The target was a lipoprotein from Pectobacteriaceae.

Target sequence: MKISVIKKGIVGLLVALPLYGLAETKDPDLFVGYTTQDLTDALPAQLLNMIQRDKVVDAANHMVQTEYVDPTAGNKALVSLFMLPPDSDGNIPIASKPGDLDAVIASTEKEMLRQRIKPDQRAGKIDDATPFRCLQTILNNKVLHSLCSTLIKGRVLEVQAINTVDNIQDEAGLNKVIGQQNEFVIGMGKTLLALKK

Starting minibinder sequence: MSKIFKKLFKLVEFLFEKVKKNPKNTKLFIWIIFRKSPLAMRILWLVEIEFDDDDDDDDDDELEEKIEEILEEFEEDILEEIDEIFDEED

Here is the predicted structure of the unmutated complex.
């Protein structure tokens, strides 16, 4: 399984982050009333038809990343929870303001453009108080790719997804796939918003 | 394959040693590395889709070459971003 070796390499890069974090960290890790473990435990084993697989946790840096897969449709998602970057004083800002989401989207778009990916934008809501925004691309393999972000519990929730599209020229079919991606983002966001300590 | 990832890990380790002189830079460095992972995963997903429909015979050489190109691009992106954000001259 050659692809699994590549994924182990990516996971290995992410595993190195805890070692660097241990050089910097004190004990945990409570941030805006929740630990990284609280959020990790709240991530569902399955959401819609997507089954959770590989999970990487860096509690010292308040980071979680996990993959979801629908093997019957070839759809995949990568769910990440992380902090805003440190400010000029080295403090980690609480992700809560509309400008914070704007900054995340701008940073994500910058990274996509560095990779020569020119995305379109779409928007939605987890609930009335919780907007999300996405950067999306249609790929030559008839795949809808997106990176969607929202602010939850002082953190960024990011969902990267790919979904196959049977006929990309069919607007109704494309909108159905966009809707499927939105439903996953909304379900994930609602699950994390519902977490109470 | 493991040689390519060892090169990338050594680069990350080298850069970490340079940035850890300032604890603020350490947190930012970790954030930067973490933020590269979604696009790396995107490429891997697309490779899986392309090769999942084919026979699994001689695709290994083409796959390995593609992976090397991807990792070299990430290496360049990491170096460029570190140069943009961190200034070792001061």
């Amino acid at each position: 399984m050659k692809i699994s070796v590549i994924k182990k390499g990516i996971v290995g890069l992410l595993v190195a982050l805890p070692l660097y974090g241990l050089a910097e960290t004190k004990d945990p890790d409570l941030f805006v009333g929740y630990t990284t473990q609280d959020l990790t435990d709240a991530l569902p084993a399955q959401l819609l038809n997507m089954i959770q697989r590989d999970k990487v946790v860096d509690a010292a840096n308040h980071m979680v990343q996990t993959e979801y897969v629908d093997p019957t449709a070839g759809n995949k998602a990568l769910v990440s929870l992380f902090m805003l970057p440190p400010d000029s004083d080295g403090n980690i800002p609480i992700a809560s303001k509309p400008g914070d989401l704007d900054a995340v989207i701008a940073s994500t778009e910058k990274e996509m453009l560095r990779q020569r990916i020119k995305p379109d934008q779409r928007a939605g809501k987890i609930d009335d108080a919780t907007p999300f925004r996405c950067l999306q691309t249609i790929l030559n393999n008839k795949v809808l790719h997106s990176l969607c972000s929202t602010l939850i519990k002082g953190r960024v929730l990011e969902v990267q997804a790919i979904n196959t599209v049977d006929n990309i020229q069919d607007e109704a079919g494309l909108n159905k796939v966009i809707g499927q991606q939105n439903e996953f983002v909304i379900g994930m966001g609602k699950t994390l918003l519902a977490l109470k300590k | 394959m493991s040689k390519i990832f060892k090169k990338l890990f050594k680069l990350v380790e080298f850069l970490f040693e340079k940035v850890k002189k300032n604890p603020k830079n350490t947190k930012l460095f970790i954030w930067i590395i973490f933020r590269k992972s979604p696009l790396a995963m995107r490429i891997l997903w697309l490779v899986e889709i392309e090769f999942d429909d084919d026979d699994d015979d001689d695709d290994d050489d083409e796959l390995e070459e593609k992976i090397e190109e991807i990792l070299e691009e990430f290496e360049e992106d990491i170096l460029e971003e570190i140069d943009e954000i961190f200034d070792e001259e001061d």

All structures and binding effects here were computed with a model rather than measured.

The first design carried E48K and I49A, which our model estimated greatly diminished binding. On the binder's second helix, Glu48 had formed salt bridges with the target's Lys7 and Lys76, while Ile49 only grazed the target. The variant could not be placed reliably. A lysine facing two lysines would be expected to repel them, though the two mutations were not separated.

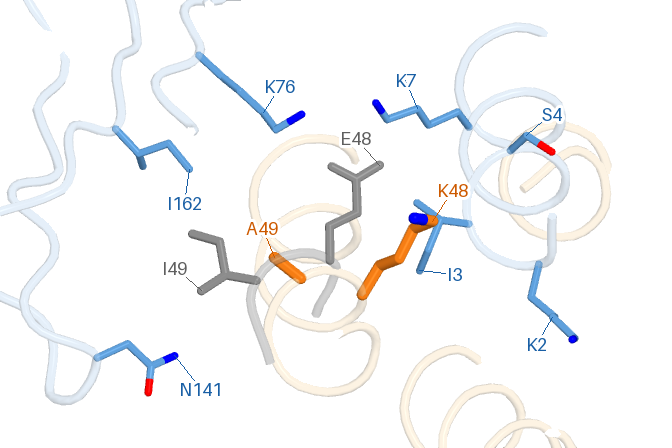
E48K and I49A on the earlier pose near the target's Lys7, Lys76 and Ile162, with old side chains gray, new ones orange and target residues blue. Each close-up shows one of several predicted models, with close polar atoms joined by dashes; the text goes by what most predictions agree on, which may be fewer bonds.

The binder with K24R and K27L was predicted to fall far short of the current lead, still the starting design. Its loop residue Lys24 had hydrogen-bonded to the backbone of the target's Ser88, and Lys27 had brushed Pro86, Gly90 and Ile92. No dependable pose emerged, and these modest contacts did not explain so large a drop.

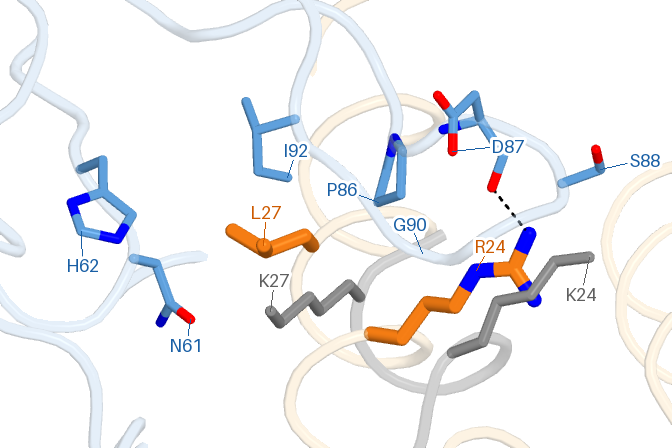
K24R and K27L near the target's Pro86, Ser88 and Ile92.

Carrying L44R, the modelled complex appeared far less stable than the current lead. The binder's Leu44, on helix 2, had rested against the target's Ile6, Lys7 and Ile10. Arginine gave no convincing arrangement, plausibly because it brought a positive charge to a greasy patch beside a lysine.

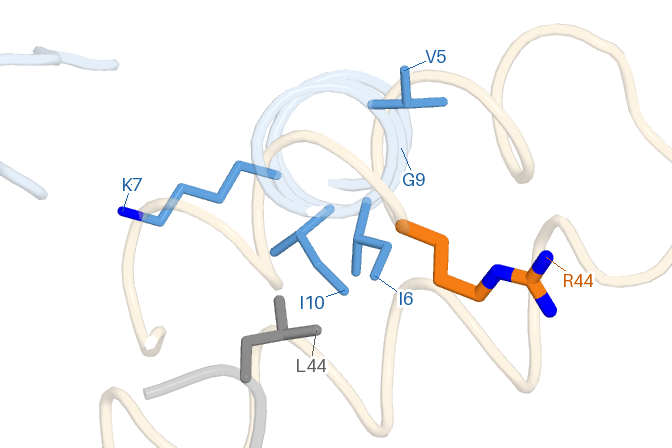
L44R on the earlier pose, by the target's Ile6, Lys7 and Ile10.

With E13K, predicted binding came out stronger, and this design became the current lead. Glu13, on the binder's first helix, had only skimmed the target's Tyr20, and the lysine made no consistent contact. The pose shifted, however. The binder's Phe5 left the target's Gly9 for Asp54, Val56 and Leu78, while binder Lys24 and Ile30 lost contacts with target Ser88 and Met63, respectively. The benefit seemed indirect, perhaps because a positive charge suited the acidic residues on the nearby target strand.

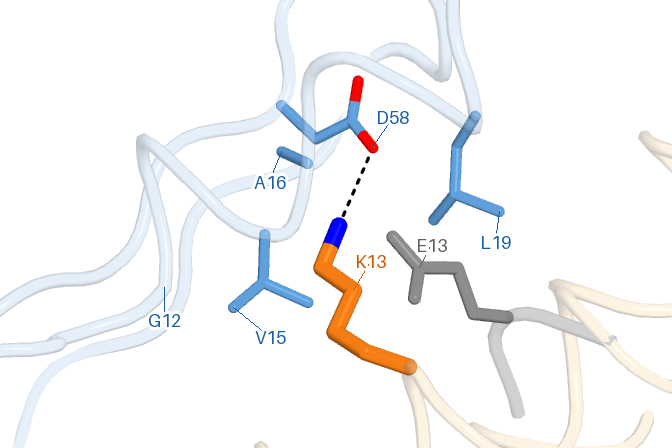
E13K, with the old binder laid onto the new pose, near the target's Ala16, Leu19 and Asp58.

With R35Q and R42F, the binder was predicted to hold the target much less tightly. Both arginines sat on helix 2. Arg35 had packed against the target's Phe82, hydrogen-bonded to Ser107 and Thr108, and paired with Glu158. Arg42 had lain against the target's Ile117, Leu139 and His145 and hydrogen-bonded to Thr137. The model found no trustworthy pose. Neither replacement could offer arginine's combination of reach, charge and hydrogen bonding, but their separate costs were unknown.

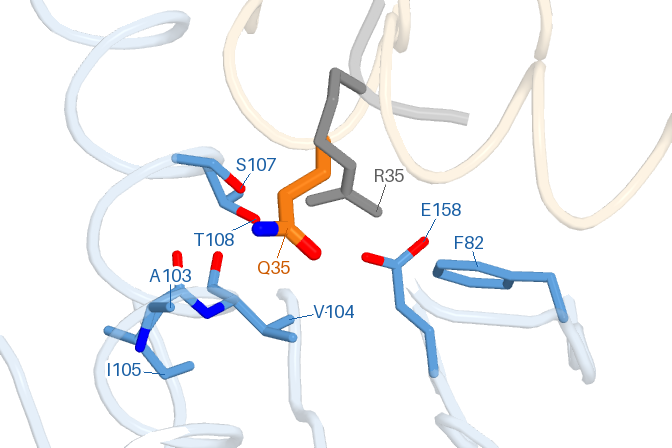
R35Q on the earlier pose, among the target's Phe82, Ser107, Thr108 and Glu158.

Our model estimated that K13Y and K36L sharply weakened binding. The binder's Lys36 had formed a salt bridge with the target's Glu111, despite the like charge of Arg114 nearby, and Lys13 had no stable partner. The variant's position was unresolved. Losing the salt bridge, the helpful lysine at 13, or both could have been responsible.

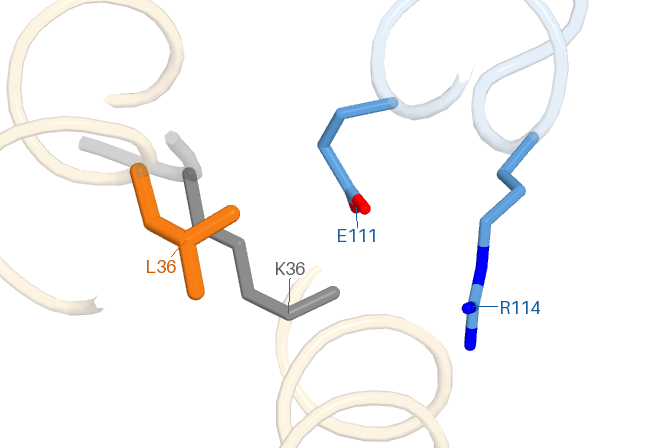
K36L beside the target's Glu111 and Arg114.

The binder with L39R and D53N badly underperformed the current lead in the prediction. Its Leu39 had nestled against Glu111, Met112 and Gln115 on a target helix, and its Asp53 had paired with the target's Lys142. No reliable complex formed. Arginine may have fitted poorly in the leucine's space, and asparagine removed the charge needed for the salt bridge.

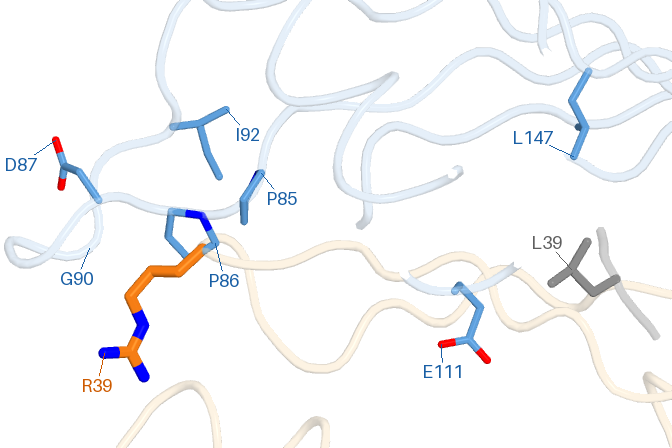
L39R on the earlier pose, with the target's Pro86, Glu111 and Leu147.

Carrying L46V alone, the computed complex looked much less stable. Leu46, on binder helix 2, had packed against the target's Leu139, whereas the valine design could not be docked with any certainty. Valine is shorter and branches next to the backbone, so it may have both missed that contact and suited the helix less well.

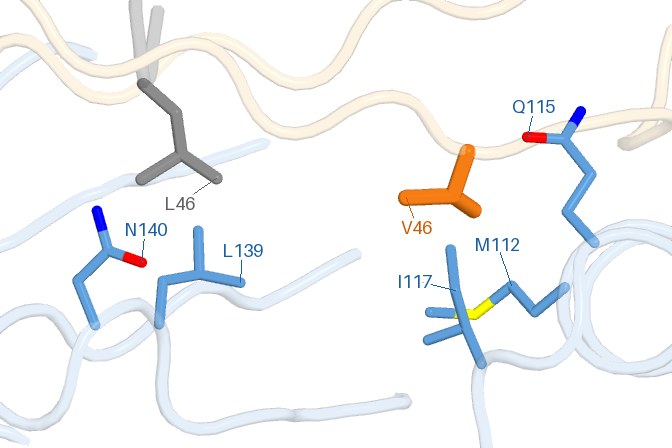
L46V on the earlier pose, near the target's Ile117 and Leu139.

With F34H and L46T, predicted binding came out far weaker than for the current lead. The binder's Phe34 had covered Met63, Gln65, Ser80 and Phe82 on the target's strands, and Leu46 had met Leu139. Again there was no credible pose. Histidine made position 34 more polar, while threonine shared valine's short, branched shape. Since L46V alone had been so costly, the histidine could not be judged separately.

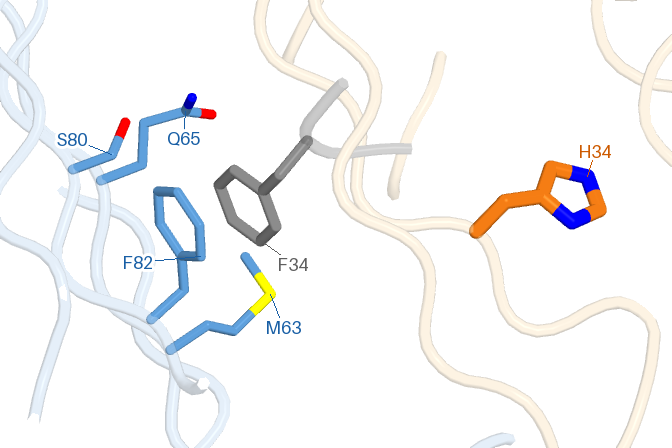
F34H on the earlier pose, against the target's Met63, Gln65, Ser80 and Phe82.

With R42Q, the binder appeared to bind much less tightly in the model. Glutamine kept the packing on the target's Ile117, Leu139 and His145, but hydrogen-bonded to His145 instead of Thr137. The pose moved, and the binder's Phe5 lost the target's Asp54, Val56 and Leu78. This suggested that packing at 42 was not enough, and that arginine's length or charged tip helped hold the binder in place.

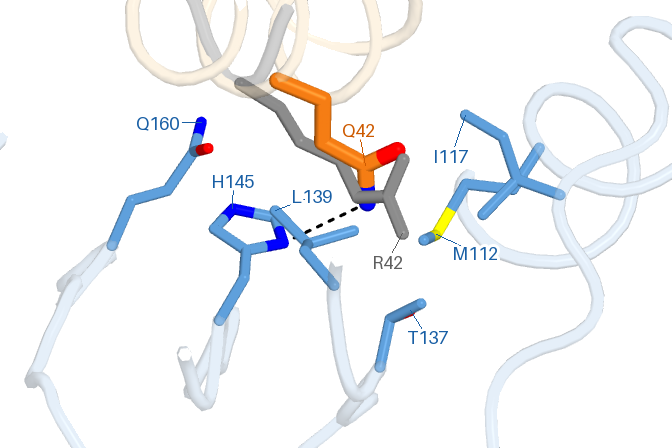
R42Q among the target's Ile117, Thr137, Leu139 and His145.

Our model estimated that M41Y and I49F boosted binding, making this design the current lead. Met41, on binder helix 2, had only brushed the target's Leu78 and Gln160. Tyrosine packed against both, as well as Ile162, and hydrogen-bonded to Glu67. Position 49 stayed in light contact as phenylalanine. The binder's Arg42 also gained a hydrogen bond to the target's His145, and Trp45 traded target Gln160 for Val143. A ring with a polar tip seemed well suited to the mixed surface facing 41, although neither mutation was tested alone.

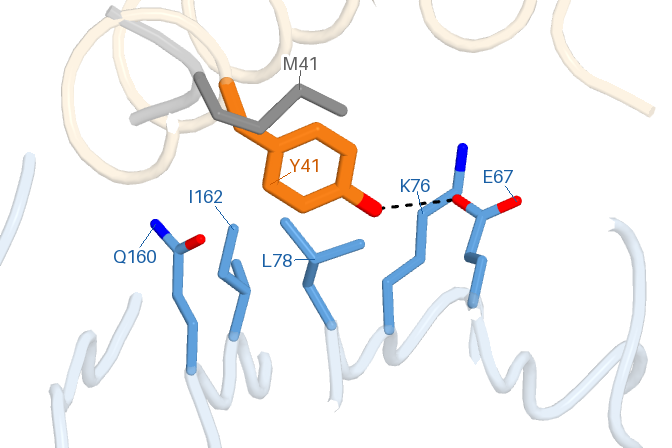
M41Y with the target's Glu67, Leu78, Gln160 and Ile162.

The binder with F16L and F34M was predicted to outbind the current lead, and replaced it. On helix 1, Leu16 kept the phenylalanine's contact with the target's Met63. On helix 2, Met34 kept the target's Met63 and Phe82 and added Gln65. The binder's Phe9 gained target Thr66 and Glu67, its Phe5 swapped Leu78 for Lys76, and its Lys36 stopped packing on Glu111. Slimmer hydrophobic side chains may have let the helices settle onto the target's strands, but the credit belonged to the pair.

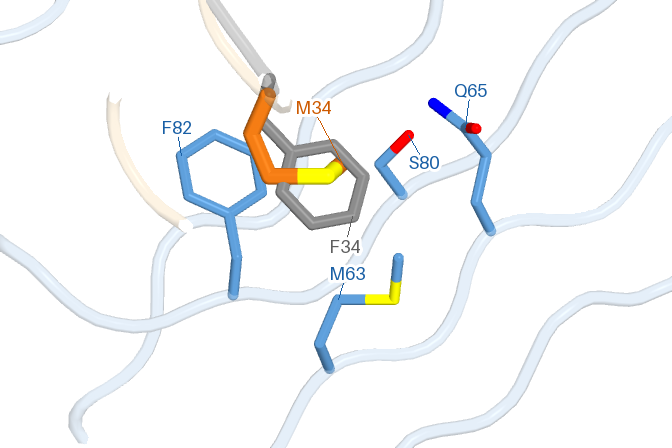
F34M against the target's Met63, Gln65, Ser80 and Phe82.

Carrying W31Y and E62D, the predicted complex was far less stable than the current lead. The binder's Trp31, on helix 2, had packed against the target's Phe82, Leu84 and Pro85, and tyrosine kept no lasting contact. Position 62, on helix 3, had none before or after. The pose shifted, with binder Tyr41 losing target Gln160 and Trp45 losing Leu139. The smaller ring was the likelier cause, though aspartate could also have weakened its helix.

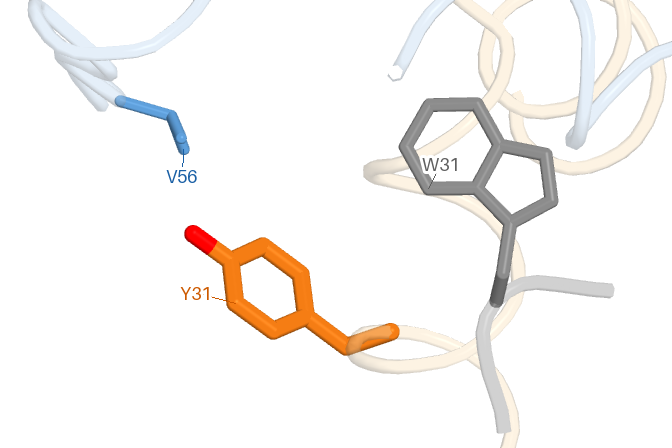
W31Y, with the old binder laid onto the new pose, and the target's Val56.

With W31Y and K36W, computed binding came out far weaker. These mutations removed the tryptophan that met the target's Phe82, Leu84 and Pro85, and the lysine that paired with its Glu111. The model could not settle on a pose. The result fitted a need for the large ring at binder position 31 or the charge at 36, without distinguishing them.

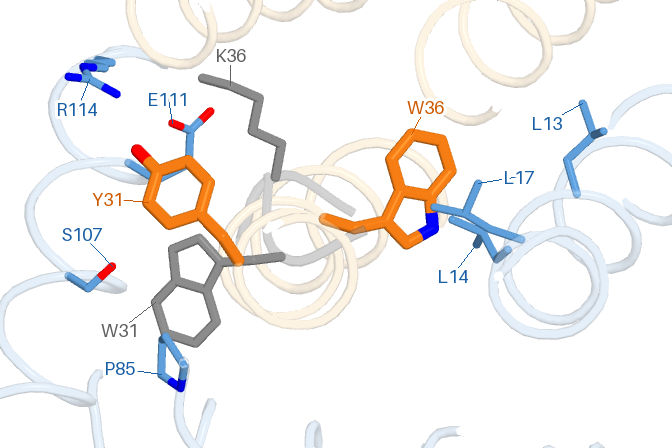
W31Y and K36W with the target's Pro85, Glu111 and Arg114.

With K36R and R42M, the binder was predicted to grip much less tightly. Arg36 preserved the salt bridge to the target's Glu111 and added packing there, still close to Arg114. Met42 retained the target's Ile117, Leu139 and His145 but lost the hydrogen bonds to Thr137 and His145. The pose moved, breaking the salt bridge between binder Lys6 and target Asp54. As with R42Q, packing survived while predicted binding fell, pointing to the missing arginine tip, although K36R may have contributed.

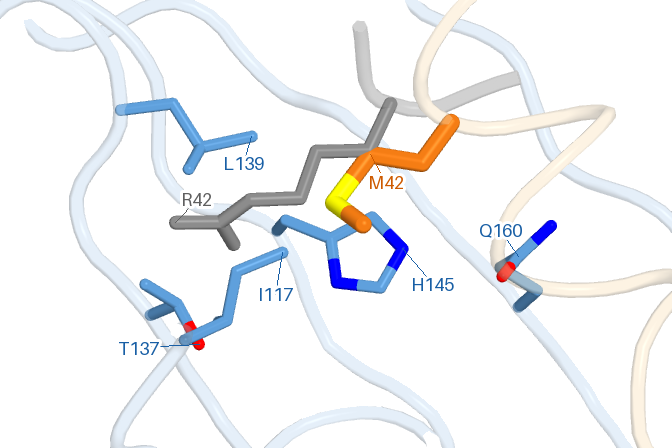
R42M among the target's Ile117, Thr137, Leu139 and His145.

Our model estimated that P38L and R42H greatly reduced binding. The binder's Pro38 had packed against the target's Leu147, with a backbone hydrogen bond to Gln160. The variant took a different pose, in which Leu38 met the target's Leu14 and Met63. His42 left Arg42's partners for the target's Leu78, Leu147 and Gln160, hydrogen-bonding to Glu158 and Gln160. These new contacts apparently did not make up for the original fit.

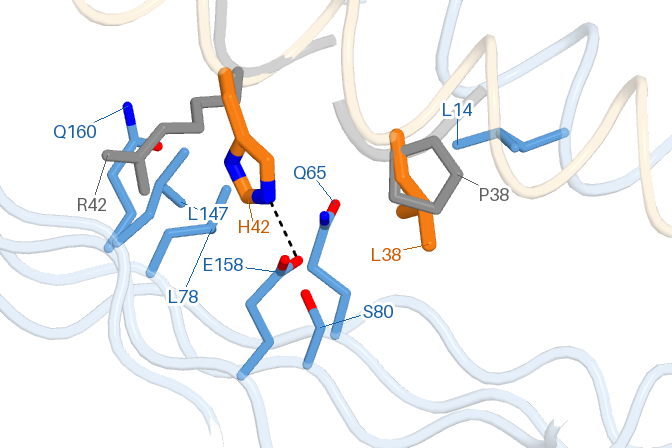
P38L and R42H, with the old binder laid onto the new pose, near the target's Leu14, Leu147, Glu158 and Gln160.

The binder with E50L was predicted to trail the current lead by a wide margin. Glu50, on helix 2, had only grazed the target's Asn140, and leucine found no regular partner. The pose shifted, so that binder Phe5 lost target Lys76, and binder Lys6 and Phe9 both lost Asp54. The local contacts did not explain this large effect.

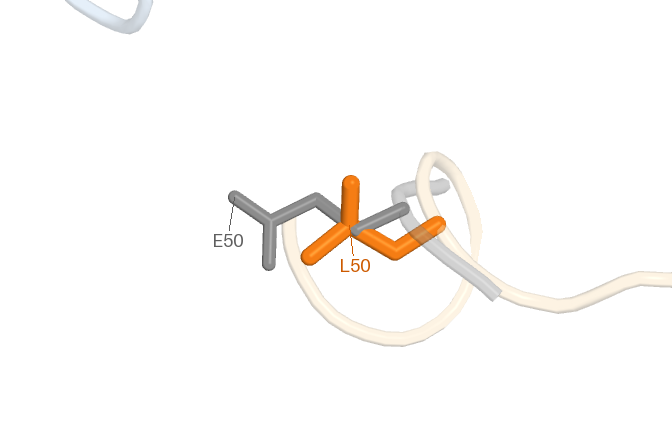
E50L, with the old binder laid onto the new pose and no target residue close enough to draw.

The best design overall was the one that gained F16L and F34M on top of E13K, M41Y and I49F. It had a confidently modelled interface and was predicted to bind far better than the start.

Final sequence: MSKIFKKLFKLVKFLLEKVKKNPKNTKLFIWIIMRKSPLAYRILWLVEFEFDDDDDDDDDDELEEKIEEILEEFEEDILEEIDEIFDEED

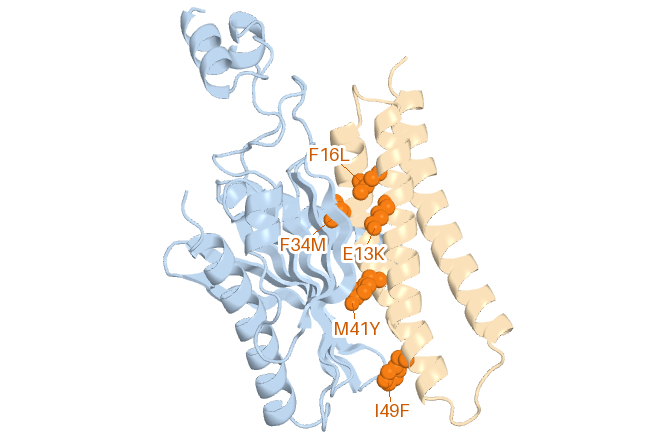
The final complex, with the target pale blue, the binder pale orange and side chains that differ from the start as orange spheres.

The predictions favored a binder whose second helix carried most of the interface. They favored a large ring, Trp31, against the target's Phe82, Leu84 and Pro85, and a hydrophobic residue at 34 over Met63 and Phe82. Binder Pro38 and Leu39 fitted against the target's Leu147 and Met112, respectively. Further along, Tyr41 combined packing with a hydrogen bond to target Glu67, while Trp45 and Leu46 offered hydrophobic bulk near Leu139. Arg42, reaching the target's Thr137 and His145, had especially good support, since every design replacing it scored far worse.

Around this core, the model favored complementary charges, with binder Arg35, Lys36 and Glu48 facing target Glu158, Glu111 and Lys76, respectively, though these were only changed in paired mutations. On helix 1 it favored lysine at 13, with Phe5, Phe9 and Leu16 lying on the target's strands rather than its hydrophobic N-terminal stretch.

The predictions argued against short, branched residues at 46, arginine at 44, and giving up arginine's polar tip at 42. They also cautioned against treating lightly contacting positions as free to change, since replacing Glu50 alone carried a large predicted cost.